# Changes to a minibinder against an HTH arsR-type domain-containing protein

The target is an HTH arsR-type domain-containing protein from the DPANN group.

Target sequence: MDTLNVERSFIDRIGKIVKQWGLGEPAGRVWATLLFSERSLSQRQIAEKTGYSLSLVSPSLKILEKLDMVRSIRGQGKEKLYEQAVSFVEAFGTLIKRFVEQDVKPLIAQLEGVSKTVNATKRRNLRKLAREYRHLEEGLRAFSSEGLVKSMAPEKVGRPTT

Starting minibinder: NPYYIFLDFFFFMMLLFKQRGNEEAAEIFEAAYEELAEAVEAYDEVVDDDDDDEDLDRALRDINRAIRNFVEKFPEFRRRLAQ

Every structure and binding outcome described here is computed rather than measured.

## Aspartate 8 to glutamate, phenylalanine 29 to isoleucine, aspartate 53 to glutamate

The starting binder is the initial working design. It cannot be placed reliably on the target, so Asp8, Phe29 and Asp53 have no known partners. Computed binding stays about level. Lengthening two acids and shrinking a hydrophobic group leaves the placement unresolved, and the changes are dropped.

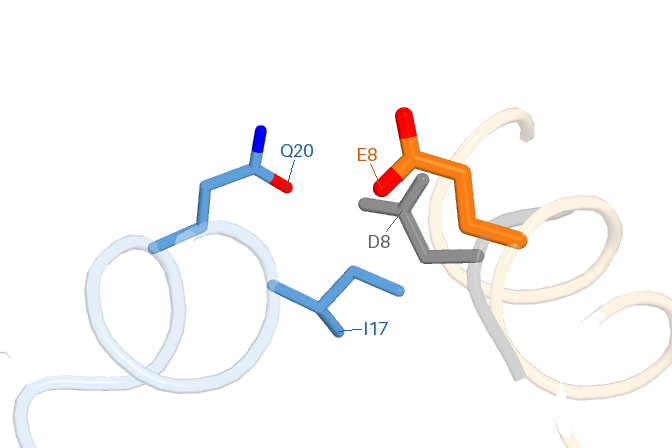
Aspartate 8 to glutamate beside target Ile17 and Gln20, with the old side chain gray, the new one orange and target residues blue. In every panel, a dashed line is a polar contact in that particular model; the text goes by what most predictions agree on, which may be fewer bonds.

## Phenylalanine 11 to methionine, phenylalanine 12 to leucine, valine 46 to arginine

Binder Phe11 and Phe12 in helix 1 and Val46 in helix 2 also lack assignable contacts. The variant is predicted to bind about as well, remains unplaced and is not kept.

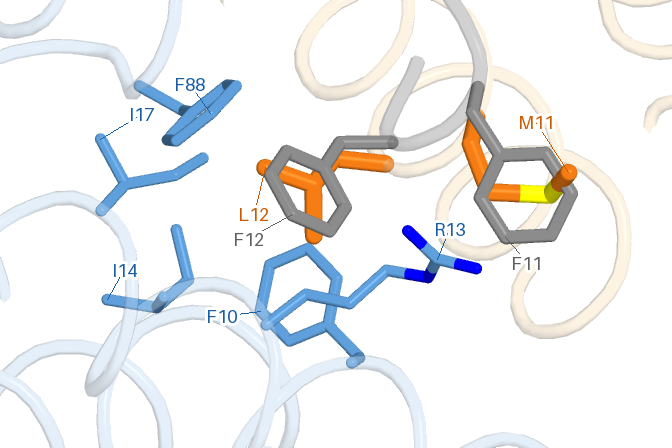
Phenylalanine 11 to methionine and phenylalanine 12 to leucine, with target Phe10, Arg13, Ile14, Ile17 and Phe88.

## Phenylalanine 29 to alanine, leucine 60 to phenylalanine, phenylalanine 74 to tyrosine

These binder positions, one in helix 2 and two in helix 3, have no established partners. The calculation shows no clear preference and no dependable binding mode, so the working design stands.

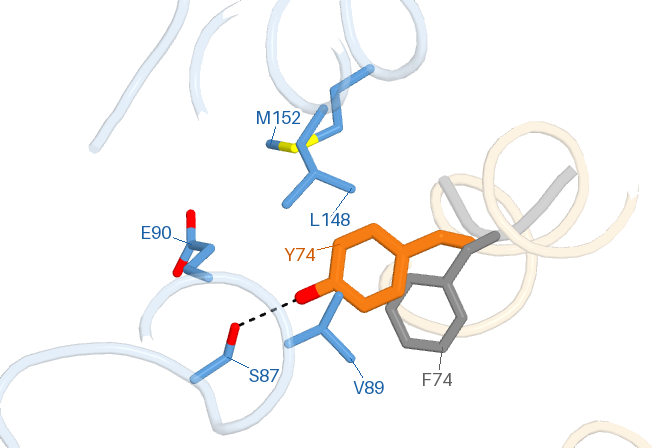
Phenylalanine 74 to tyrosine near target Val89, Leu148 and Met152, with the old binder overlaid on the new pose.

## Phenylalanine 9 to valine, arginine 20 to methionine, phenylalanine 29 to histidine

Two aromatic residues and an arginine in binder helices 1 and 2 are replaced, all without defined contacts. The variant comes out behind in the prediction and is discarded. Lost hydrophobic bulk may matter, but no trustworthy complex supports that inference.

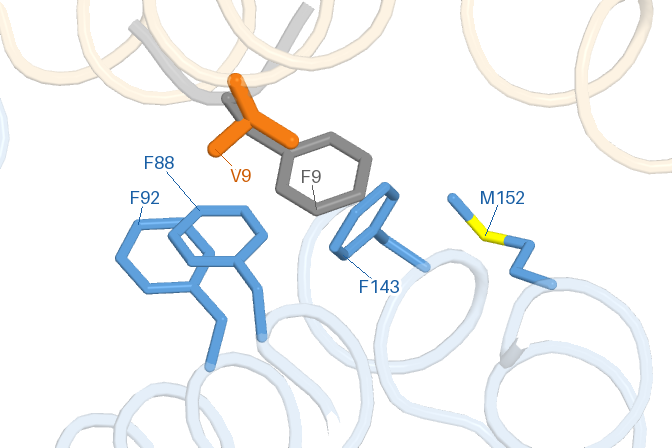
Phenylalanine 9 to valine, with target Phe88, Phe92, Phe143 and Met152.

## Phenylalanine 9 to methionine, leucine 60 to lysine

Binder Phe9 and Leu60 are both hydrophobic, with partners unknown. Computed binding goes down, and neither change is retained. The placement stays uncertain, although both variants lacking the ring at position 9 fare worse.

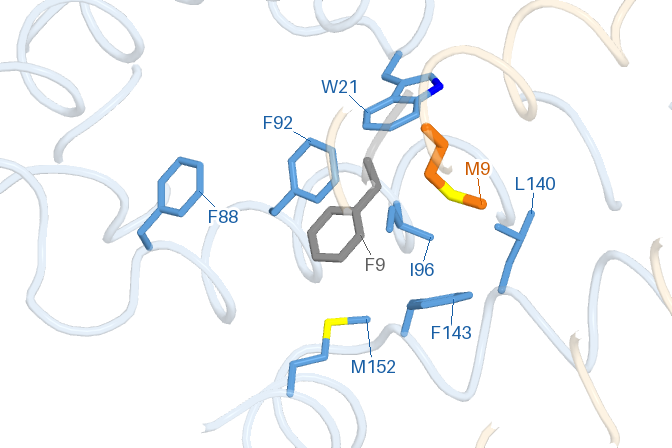
Phenylalanine 9 to methionine among target Phe88, Phe92, Phe143 and Met152.

## Phenylalanine 10 to glutamine, leucine 15 to lysine, asparagine 64 to glutamine

Binder Phe10 and Leu15 lie in helix 1 and Asn64 in helix 3, none with a reliable contact. This set is expected to reduce affinity and is dropped. The variant has no settled position, but making helix 1 more polar could remove useful nonpolar surface.

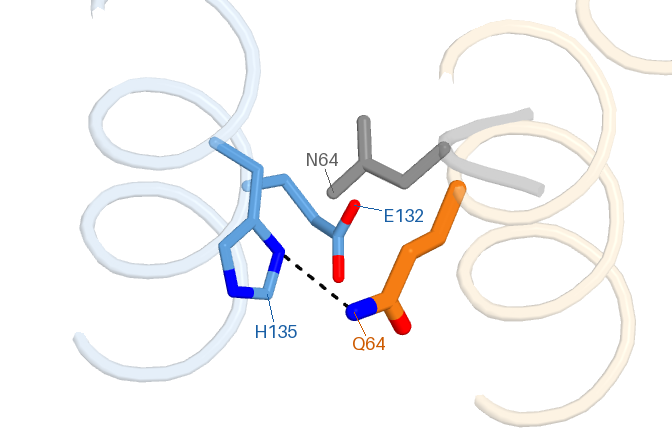
Asparagine 64 to glutamine near target Glu132 and His135, with the old binder overlaid on the new pose.

## Proline 2 to methionine

Binder Pro2, at the start of helix 1, has no identified partner. Predicted binding is essentially unchanged. The more flexible methionine does not resolve the placement, and proline stays.

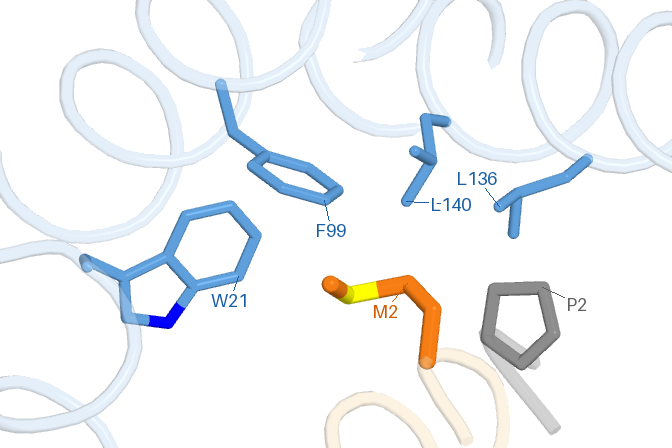
Proline 2 to methionine, with target Trp21, Phe99, Leu136 and Leu140.

## Methionine 13 to leucine, leucine 60 to glutamate

Contacts for binder Met13 and Leu60 are undetermined. The variant is disfavored by the calculation and set aside, with its geometry still unclear. Both charges tried at position 60 accompany losses, though neither is tested alone.

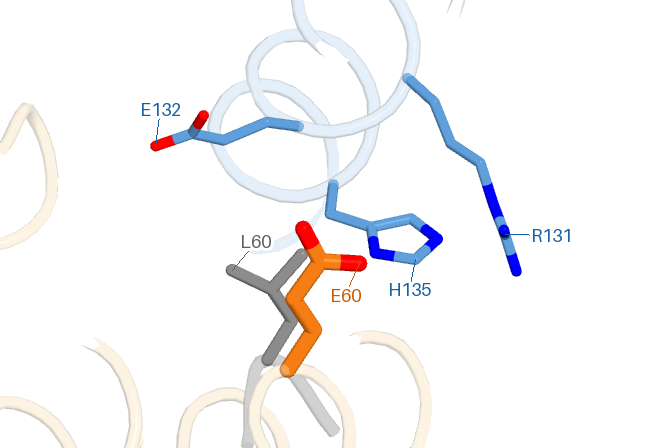
Leucine 60 to glutamate beside target Arg131, Glu132 and His135.

## Phenylalanine 74 to tryptophan

Binder Phe74, in helix 3, has no assignable contacts. With this single change, computed binding goes up sharply, and the variant becomes the working design.

The binder now has a defined position. Trp74 rests against target Leu148, Ser151 and Met152 and forms hydrogen bonds with Ser151, including its backbone. The indole probably anchors the helix by combining a broad nonpolar face with a hydrogen-bond donor. Tyrosine, tried alongside two other changes, gave no such gain, so ring size or donor geometry may matter.

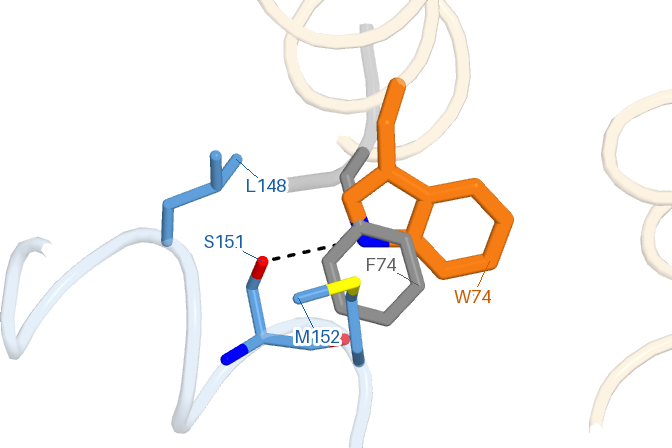
Phenylalanine 74 to tryptophan, with target Leu148, Ser151 and Met152.

## Asparagine 1 to serine, phenylalanine 6 to isoleucine, glutamine 19 to alanine

Binder Phe6 lies against target Phe92, Ile96 and Leu140, while Asn1 and Gln19 make no lasting contact. The variant is predicted to bind far worse and is rejected.

Ile6 keeps Leu140 and reaches Phe143 but loses Phe92 and Ile96. Ala19 only grazes target Val6 and Phe36. The binder shifts, gaining some contacts but losing those of its Pro2, Ile5 and Leu16 with target Phe99, Phe92 and Pro154. Poorer filling at position 6 is a plausible cause, though the change is not isolated.

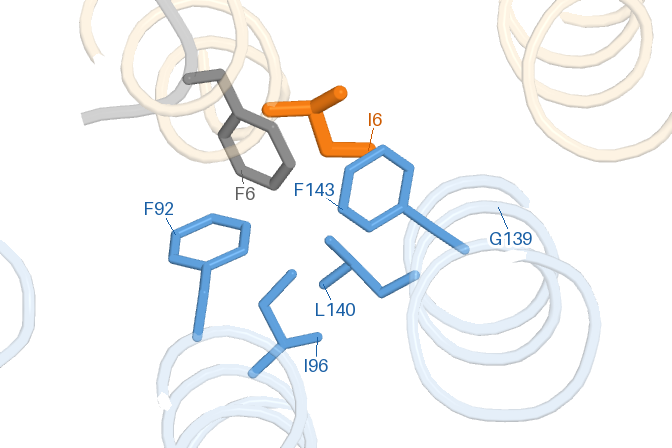
Phenylalanine 6 to isoleucine among target Phe92, Ile96, Leu140 and Phe143.

## Phenylalanine 11 to aspartate, aspartate 57 to leucine

Binder Phe11 has no consistent partner, and Asp57 sits near the similarly negative target Glu132. The pair is expected to enhance affinity and enters the working design.

Leu57 meets target Leu126 and Leu129, replacing a likely repulsion with hydrophobic contact. The binder moves, and Asp11 takes over the salt bridge to target Arg13 from binder Asp8. Either change could account for the gain.

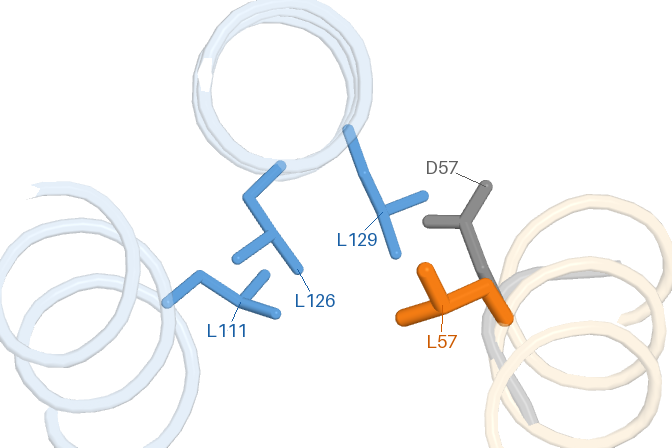
Aspartate 57 to leucine near target Leu111, Leu126 and Leu129, with the old binder overlaid on the new pose.

## Phenylalanine 12 to leucine, aspartate 53 to leucine, arginine 78 to glutamate

Binder Phe12 touches target Phe10, Ile14, Leu35 and Phe88. Binder Asp53 forms a salt bridge with target Lys122, and Arg78 leans on target Ser151. The variant comes out ahead in the prediction, and all three changes carry forward.

Leu12 trades Leu35 for Arg13, while Leu53 and Glu78 only brush the target. Binder Met13 and Arg20 gain contacts with target Phe88 and Pro154. The smaller leucine may let helix 1 settle better, but an earlier variant containing it showed no gain, and the contacts do not clearly explain this one.

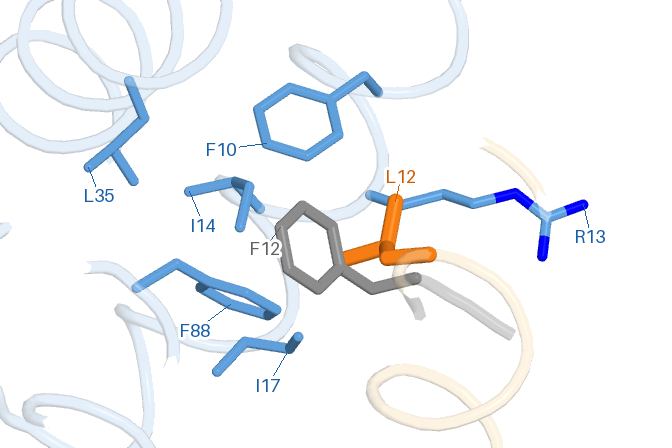
Phenylalanine 12 to leucine, with target Phe10, Arg13, Ile14, Leu35 and Phe88.

## Phenylalanine 6 to isoleucine, phenylalanine 77 to tyrosine

Binder Phe6 now spans target Phe92, Ile96, Phe99 and Leu140, whereas Phe77 has no persistent contact. Computed binding goes down, so the working design is unchanged.

Ile6 retains only Phe99, and Tyr77 skims target Ser151. Binder Phe9 also loses target Val89 and Met152. Both variants with Ile6 fall behind, suggesting that this hydrophobic patch needs the reach of a ring.

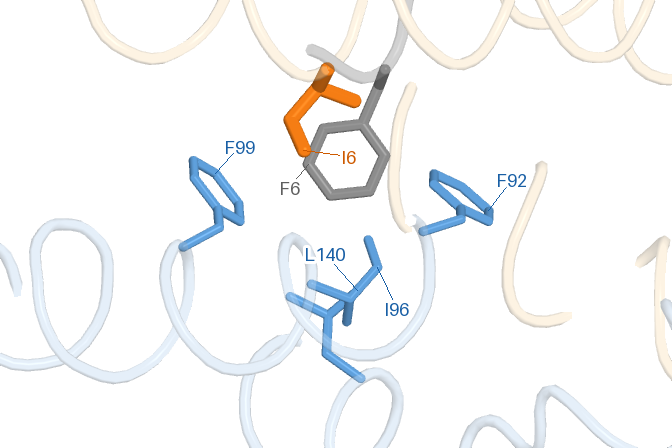
Phenylalanine 6 to isoleucine, with target Phe92, Ile96, Phe99 and Leu140.

## Leucine 16 to methionine

Binder Leu16 contacts target Phe10 and Pro154. The calculation rates the variant about equal, and leucine stays. Met16 adds target Phe88 while binder Phe29 loses target Met152, which may amount to an even trade.

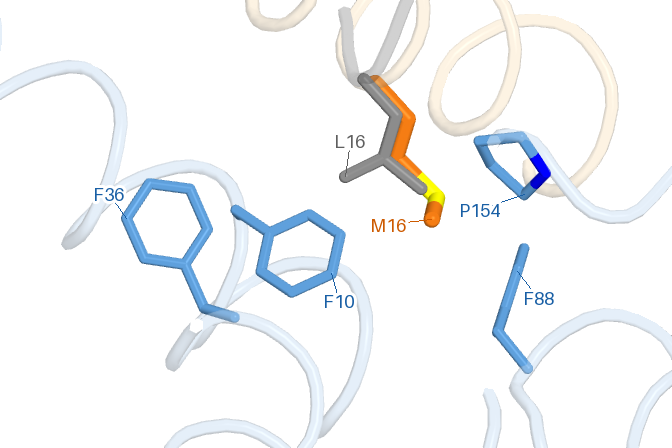
Leucine 16 to methionine, with target Phe10, Phe36, Phe88 and Pro154.

## Alanine 25 to lysine

Binder Ala25, in helix 2, lightly touches target Val157. The variant is predicted to bind worse and is dropped.

Lys25 finds no stable partner. Binder Met13 and Phe70 lose target Met152, and Phe17 loses Val157. The long, charged side chain probably disturbs the fit against this nonpolar stretch.

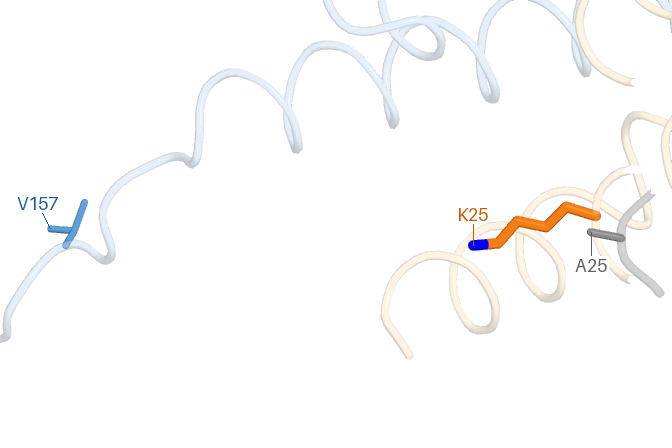
Alanine 25 to lysine beside target Val157.

## Methionine 13 to lysine, phenylalanine 17 to tryptophan, asparagine 64 to serine

Binder Met13 touches target Phe88, Val89 and Met152, and Phe17 meets Pro154 and Val157. Binder Asn64 lies against target Glu132, Tyr133 and Leu136, hydrogen bonding to the Glu132 backbone. The combination is favored by the calculation and becomes the working design.

Lys13 keeps Val89 and hydrogen bonds to the Met152 backbone. Ser64 bonds to the Leu136 backbone, while Trp17 makes no lasting contact. The binder shifts, bringing its Ile5 onto target Phe92 and Ile96. The new bonds and repacking may both help, but their effects cannot be separated.

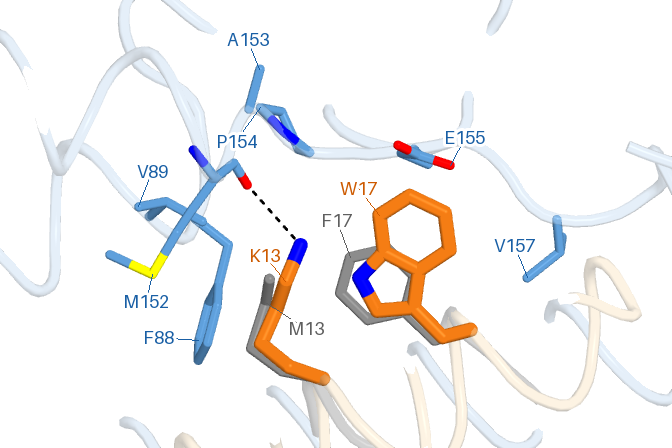
Methionine 13 to lysine and phenylalanine 17 to tryptophan, with target Phe88, Val89, Met152, Pro154 and Val157.

## The resulting design and what the predictions favor

This last variant is the best overall. It is predicted to bind far better than the start, through a confidently modelled interface. It carries Asp11, Leu12, Lys13, Trp17, Leu53, Leu57, Ser64, Trp74 and Glu78.

Final sequence: NPYYIFLDFFDLKMLLWKQRGNEEAAEIFEAAYEELAEAVEAYDEVVDDDDDLEDLLRALRDISRAIRNFVEKWPEFERRLAQ

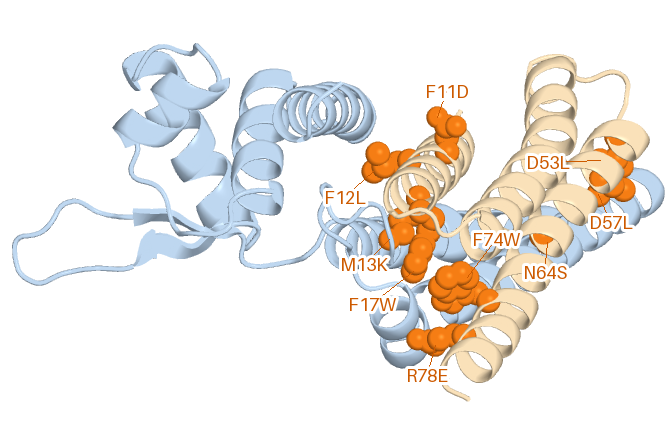
The final complex, with the target pale blue, the binder pale orange and side chains that differ from the start as orange spheres.

The predictions favor a largely hydrophobic interface carried by binder helices 1 and 3. The best-supported feature is tryptophan at position 74, bonded to target Ser151 and resting on Met152. Aromatic rings at binder positions 6 and 9 cover target Phe88, Phe92, Ile96 and Phe143 between them. Binder leucines 12, 15 and 16 meet target Phe10, and leucines 56 and 57 meet Leu129.

Polar side chains appear suitable where they have partners: binder Asp11, Glu54 and Arg61 pair with target Arg13, Lys128 and Glu132, while Lys13 and Ser64 bond to the target backbone.

The calculations disfavor lysine at binder position 25. With less certainty, because these changes were tested in combination, they argue against removing the rings at 6 and 9, placing a charge at 60, or keeping an acid at 57 near target Glu132.